Mutating a minibinder against a Sphingomonas copper-binding protein

The target is a copper-binding protein from Sphingomonas: MTTKSIIIAGTALLLAPGSTTAWAQSAKPAAAAKVGTGAGTITALDTRAGTVTIKHGAIPAIGWPAMTMTFRASPPTLLKNLRTGQRVGFTAKAQGMNAEVTAIRPQ

The starting binder, of 67 residues, is: SVEELYKFVLSFLEEIRKEARGEYHRIQANNAINMLKASPDDEEKLREILEYARSLREKVRRDNAAQ

All structures and outcomes here are computed, so each verdict comes from a prediction and none from an assay.

1. Q: Is mutating the binder's asparagine 34 to serine neutral for binding? A: No, it is predicted to be detrimental, and the starting design remains the current lead. From helix 2, either side chain hydrogen-bonds to the backbone of target Thr68. With serine, the binder shifts and its Met35 gains contact with target Met69. The shorter side chain may keep its bond only at the cost of a poorer overall fit.

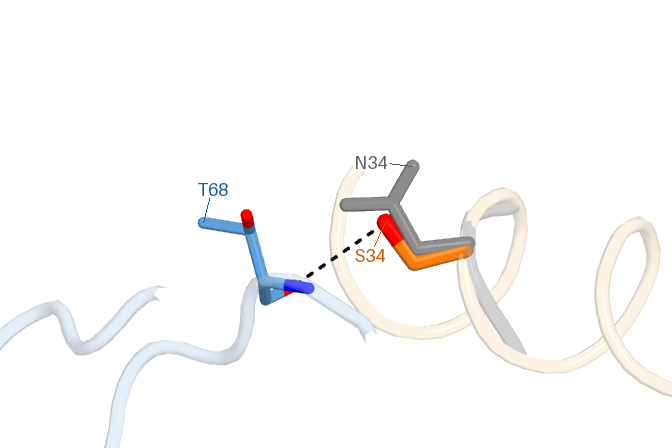
Asparagine 34 to serine near target Thr68, with the old binder overlaid on the new pose, the old side chain gray, the new one orange and the target blue. Only one of the repeated predictions is pictured each time, with dashes for its possible hydrogen bonds; the description keeps to bonds found in a majority of the models.

2. Q: Does changing methionine 35 to glutamate and lysine 45 to arginine improve on the current lead? A: No, it is predicted to be a large step backward. Binder Met35 nestles against target Trp64, Pro65, Met67 and Met97, while binder Lys45 only grazes target Gly63. The variant cannot be placed reliably. A charge in that hydrophobic patch is the likelier cause, though the mutations are not tested separately.

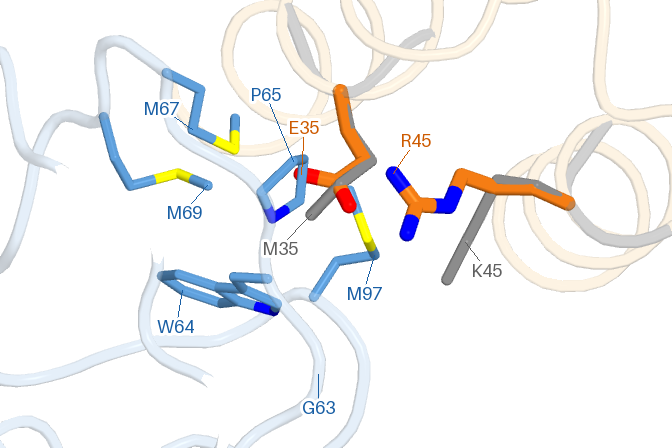
Methionine 35 to glutamate and lysine 45 to arginine, overlaid on the earlier pose near target Gly63, Trp64, Pro65 and Met67.

3. Q: For binding, is asparagine 31 to leucine an upgrade or a downgrade? A: A large predicted downgrade. Binder Asn31, on helix 2, rests against target Met69 and hydrogen-bonds to the backbone of target Thr70. Leucine is similar in size but cannot form that bond, which may be why no dependable binding mode emerges.

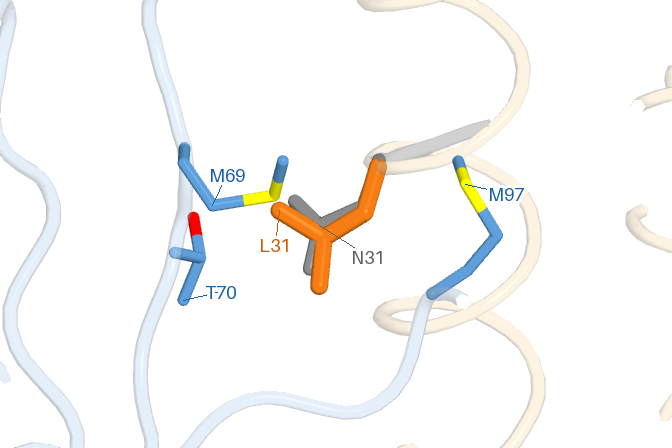
Asparagine 31 to leucine, overlaid on the earlier pose near target Met69, Thr70 and Met97.

4. Q: True or false: asparagine 34 to aspartate would boost the binder's affinity. A: False; predicted affinity falls sharply. The binder's position on the target becomes uncertain. Aspartate keeps asparagine's shape but is negatively charged and lacks its hydrogen-bond donor, suggesting that the backbone of target Thr68 needs a donor here.

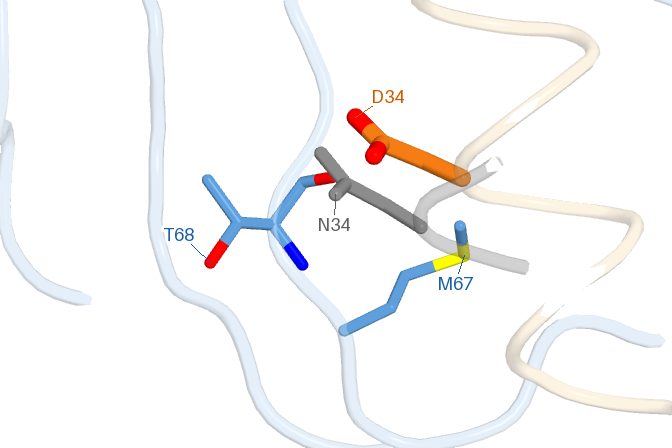
Asparagine 34 to aspartate beside target Met67 and Thr68.

5. Q: Is arginine 62 to asparagine worth making in the binder? A: Not for binding; little change is expected, and the current lead stays. Neither side chain makes lasting contact with the target from this spot on helix 3, which probably explains the indifference.

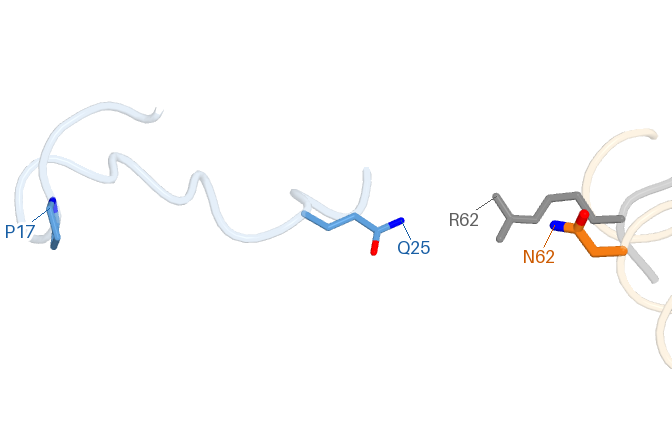
Arginine 62 to asparagine, shown with target Pro17 and Gln25.

6. Q: How does alanine 32 to valine affect the thermodynamic favourability of binding? A: It is predicted to go down. Binder Ala32, on helix 2, only brushes target Met97, whereas valine presses against it, as does binder Glu48 in this variant. These added contacts do not explain the loss.

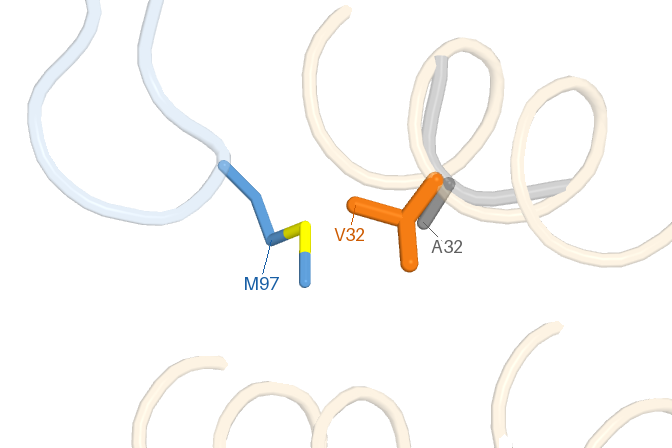
Alanine 32 to valine beside target Met97.

7. Q: Is asparagine 31 to isoleucine, together with alanine 32 to leucine, a neutral change? A: No, it is predicted to be highly detrimental. No reliable complex emerges. Isoleucine cannot hydrogen-bond to the backbone of target Thr70, and leucine may crowd target Met97. Either or both could be responsible.

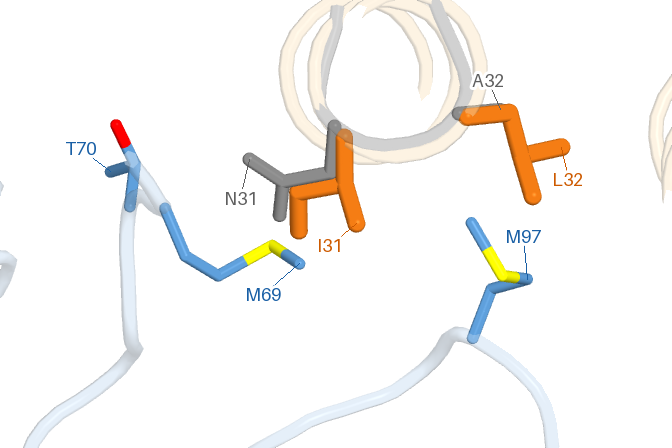
Asparagine 31 to isoleucine and alanine 32 to leucine, overlaid on the earlier pose near target Met69, Thr70 and Met97.

8. Q: Is the design with tyrosine 24 to phenylalanine and tyrosine 52 to leucine an improvement? A: Yes, predicted binding improves, and it becomes the current lead. Binder Phe24 lies against target Arg72, just as tyrosine does. On helix 3, binder Leu52 gives up a hydrogen bond to target Asn98 but touches Gly96 as well as Met97. Binder Gln28 and Ala32 also settle against target Met97, while binder Met35 trades that residue for target Met69. A better fit around Met97 may be the reason, though this design alone cannot credit either mutation.

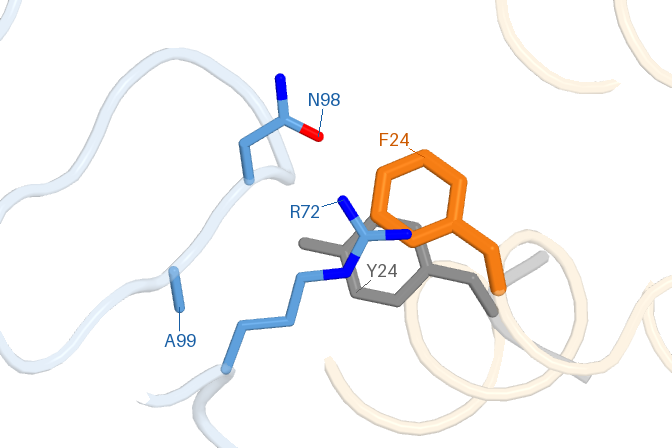
Tyrosine 24 to phenylalanine, shown with target Arg72, Asn98 and Ala99.

9. Q: Is leucine 52 to phenylalanine an upgrade or a downgrade for binding? A: A predicted downgrade. The ring reaches target Met97 but not Gly96, and the binder shifts. Its Gln28 and Ala32 lose their hold on target Met97, and its Met35 returns there from target Met69. An aromatic ring seems too bulky for the arrangement that leucine allows.

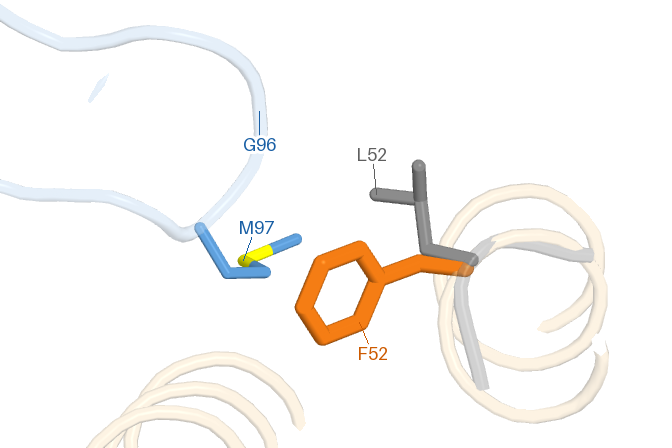
Leucine 52 to phenylalanine beside target Gly96 and Met97.

10. Q: True or false: changing leucine 52 to tyrosine would raise affinity. A: False; modelled affinity goes down. Tyrosine misses target Gly96, does not recover its bond to target Asn98, and costs binder Gln28 and Ala32 their packing against target Met97. Because binder Phe24 stays in place, this comparison isolates a benefit from Leu52. What Phe24 adds remains unknown.

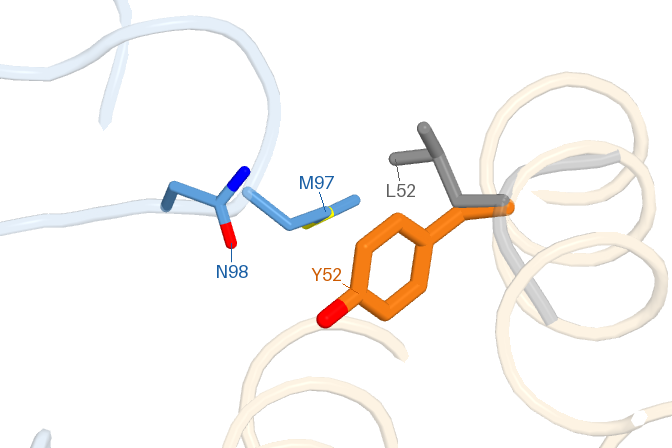
Leucine 52 to tyrosine near target Met97 and Asn98, with the old binder overlaid on the new pose.

11. Q: Would alanine 53 to valine be worthwhile? A: Probably not; binding is predicted to fall steeply. Both side chains merely skim target Met97, so the contacts offer no explanation. Valine, which branches close to the backbone, may disturb helix 3 or its packing within the binder.

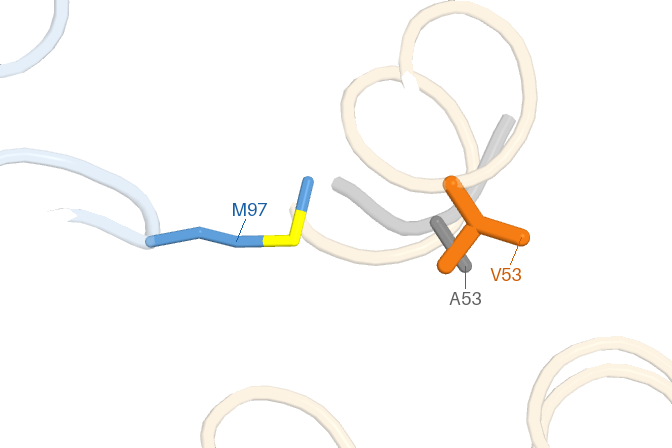
Alanine 53 to valine beside target Met97.

12. Q: How is the favourability of binding affected by glutamate 23 to arginine? A: It is predicted to go up, making this design the current lead. Binder Glu23, on helix 2, sits near the similarly negative target Asp46. Arginine forms a salt bridge with Asp46 and leans on target Ala49, so turning repulsion into attraction probably explains the gain. Elsewhere, binder Lys45 gains a hydrogen bond to the backbone of target Gly63, and binder Met35 leaves target Met69.

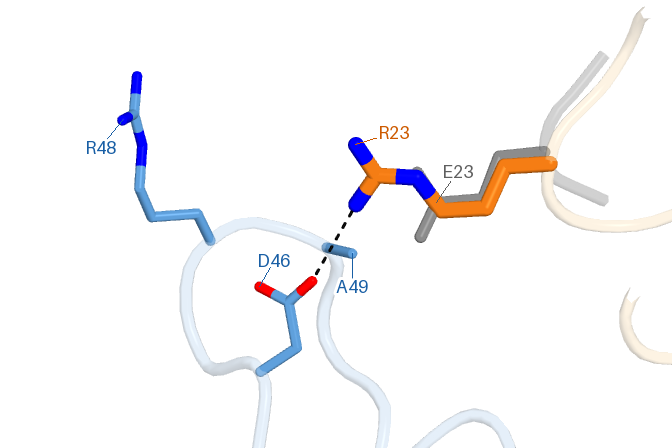
Glutamate 23 to arginine, shown with target Asp46, Arg48 and Ala49.

13. Q: Is lysine 45 to leucine, combined with leucine 52 to tyrosine, neutral for binding? A: No, it is predicted to be very harmful. Binder Leu45 cannot keep the hydrogen bond to target Gly63, and binder Tyr52 misses target Gly96. Binder Gln28, Ala32 and Leu56 all come away from target Met97. This design does not show how the two mutations share the loss.

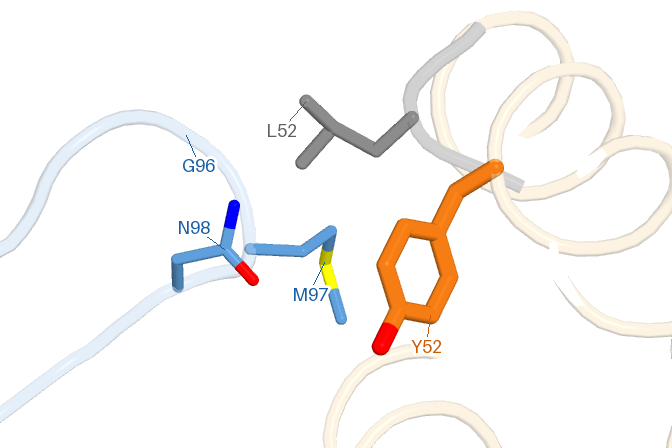
Leucine 52 to tyrosine, shown with target Gly96, Met97 and Asn98.

14. Q: Does leucine 52 to tyrosine alone improve on the current lead? A: No, it is a large predicted step backward. The binder shifts, and the same contacts with target Gly96 and Met97 disappear. New contacts, from binder Asn31 to target Thr70 and binder Met35 to target Met97, apparently fail to compensate. Tyrosine suffices for a large loss, leaving the cost of replacing binder Lys45 unresolved.

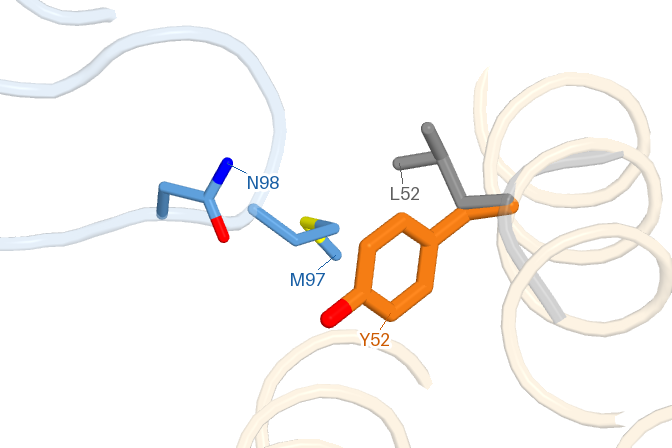
Leucine 52 to tyrosine beside target Met97 and Asn98, with the old binder superimposed on the new pose.

15. Q: Is phenylalanine 24 to glutamate, with alanine 53 to tryptophan, an upgrade or a downgrade? A: A severe downgrade in computed binding. Binder Glu24 loses the ring's contact with target Arg72, forms no salt bridge in return, and only grazes target Asn98. Binder Trp53 finds no stable partner on the target. Binder Ala32 also leaves target Met97, and a salt bridge from binder Glu58 to target Lys28 breaks. Both the missing ring and tryptophan's bulk could contribute.

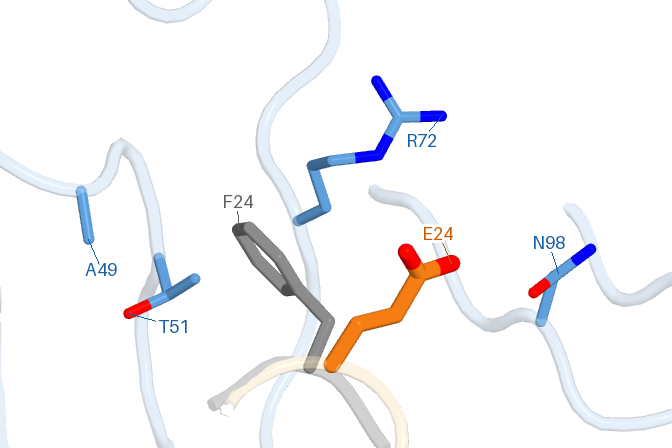
Phenylalanine 24 to glutamate, shown with target Ala49, Thr51, Arg72 and Asn98.

16. Q: True or false: isoleucine 27 to leucine plus serine 39 to alanine would boost affinity. A: False; expected affinity drops greatly. Binder Leu27 touches target Thr51 as well as Thr70, while loop residue 39 loses its faint contact with target Pro65. The binder shifts: its Met35 leaves target Trp64 and gains Met69, its Ala38 leaves target Pro65, and its Lys45 releases target Gly63. Loosening from this target loop may explain the loss, though neither mutation is isolated.

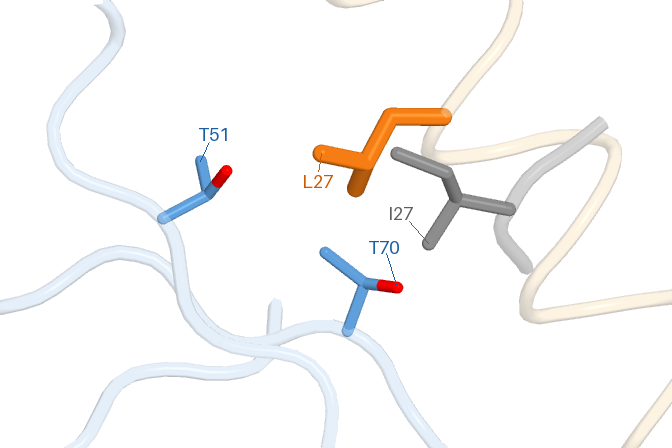
Isoleucine 27 to leucine beside target Thr51 and Thr70.

17. Q: Is asparagine 31 to tryptophan worth trying? A: Probably not; binding is predicted to fall sharply. The binder has no trustworthy placement. As with leucine and isoleucine here, the small amide that bonds to the backbone of target Thr70 is gone, and the large ring may also clash near target Met69.

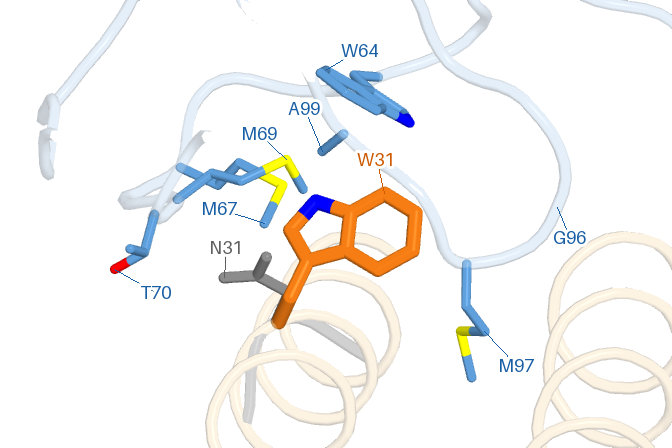
Asparagine 31 to tryptophan, overlaid on the earlier pose near target Trp64, Met69, Thr70 and Met97.

18. Q: How do alanine 53 to glycine and leucine 56 to alanine affect the favourability of binding? A: It is computed to go down. Binder Ala56 still reaches target Met97, but binder Gly53 loses alanine's faint touch there, and binder Glu58 no longer pairs with target Lys28. Glycine may loosen helix 3, and alanine offers less hydrophobic surface than leucine; either could matter.

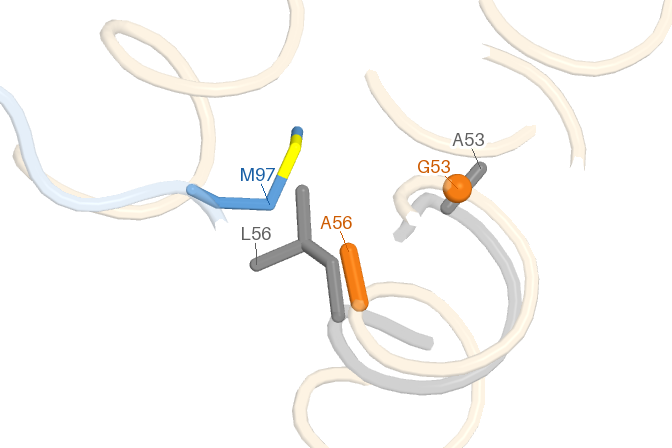
Leucine 56 to alanine and alanine 53 to glycine beside target Met97.

19. Q: Is leucine 52 to valine neutral as far as binding goes? A: No, it is predicted to be strongly detrimental. Valine keeps contact with target Met97 but loses Gly96. Binder Ala32 parts from target Met97, and binder Glu58 from target Lys28. Valine is probably too short, just as the aromatic rings seem too large.

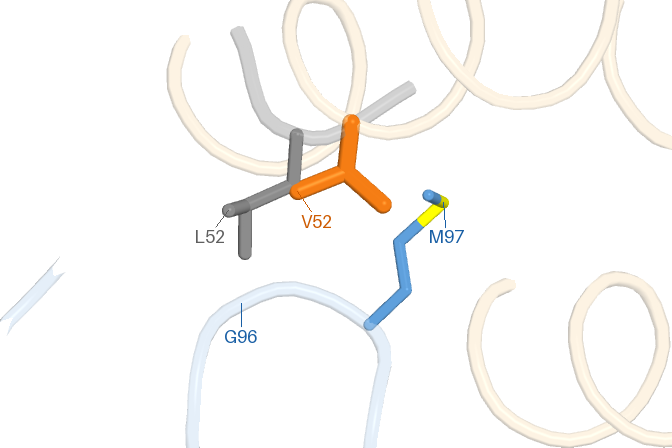
Leucine 52 to valine beside target Gly96 and Met97.

The best overall is design 12, which is predicted to bind far better than the start, with a confidently modelled interface. It carries glutamate 23 to arginine, tyrosine 24 to phenylalanine and tyrosine 52 to leucine.

Its sequence is: SVEELYKFVLSFLEEIRKEARGRFHRIQANNAINMLKASPDDEEKLREILELARSLREKVRRDNAAQ

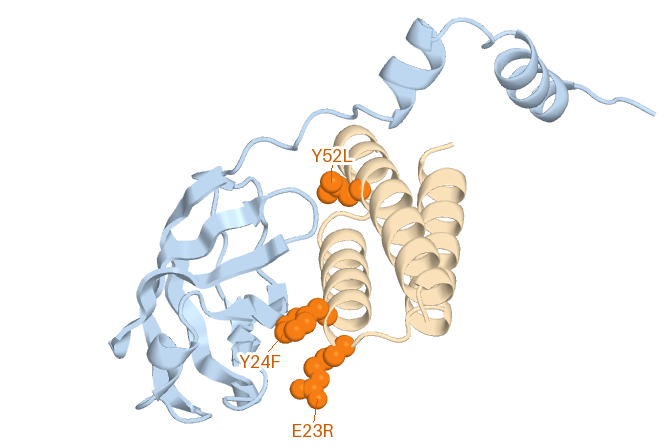
The final complex, with the target pale blue, the binder pale orange and the side chains that differ from the start as orange spheres.

Against this target, the predictions favor small amides at binder positions 31 and 34, where asparagines hydrogen-bond to the target's strand backbone at Thr70 and Thr68. They also favor a positive side chain at binder position 23, opposite target Asp46. Binder Gln28, Lys45 and Glu58 add polar links to target Asn98, Gly63 and Lys28, respectively, though none is tested alone.

The rest of the favored interface is closely fitted hydrophobic packing. Binder Phe24 lies on target Arg72, binder Ile27 on target Thr70, binder Met35 on target Trp64 and Met67, and binder Ala38 on target Pro65. Leucine is the best residue tried at binder position 52, where it reaches target Gly96 and joins binder Gln28, Ala32 and Leu56 around target Met97.

The predictions argue against replacing either asparagine, enlarging binder Ala32 or Ala53, or putting an aromatic ring or valine at position 52. Glutamate at binder position 24 or 35 also looks unfavourable, although that evidence comes only from paired mutations.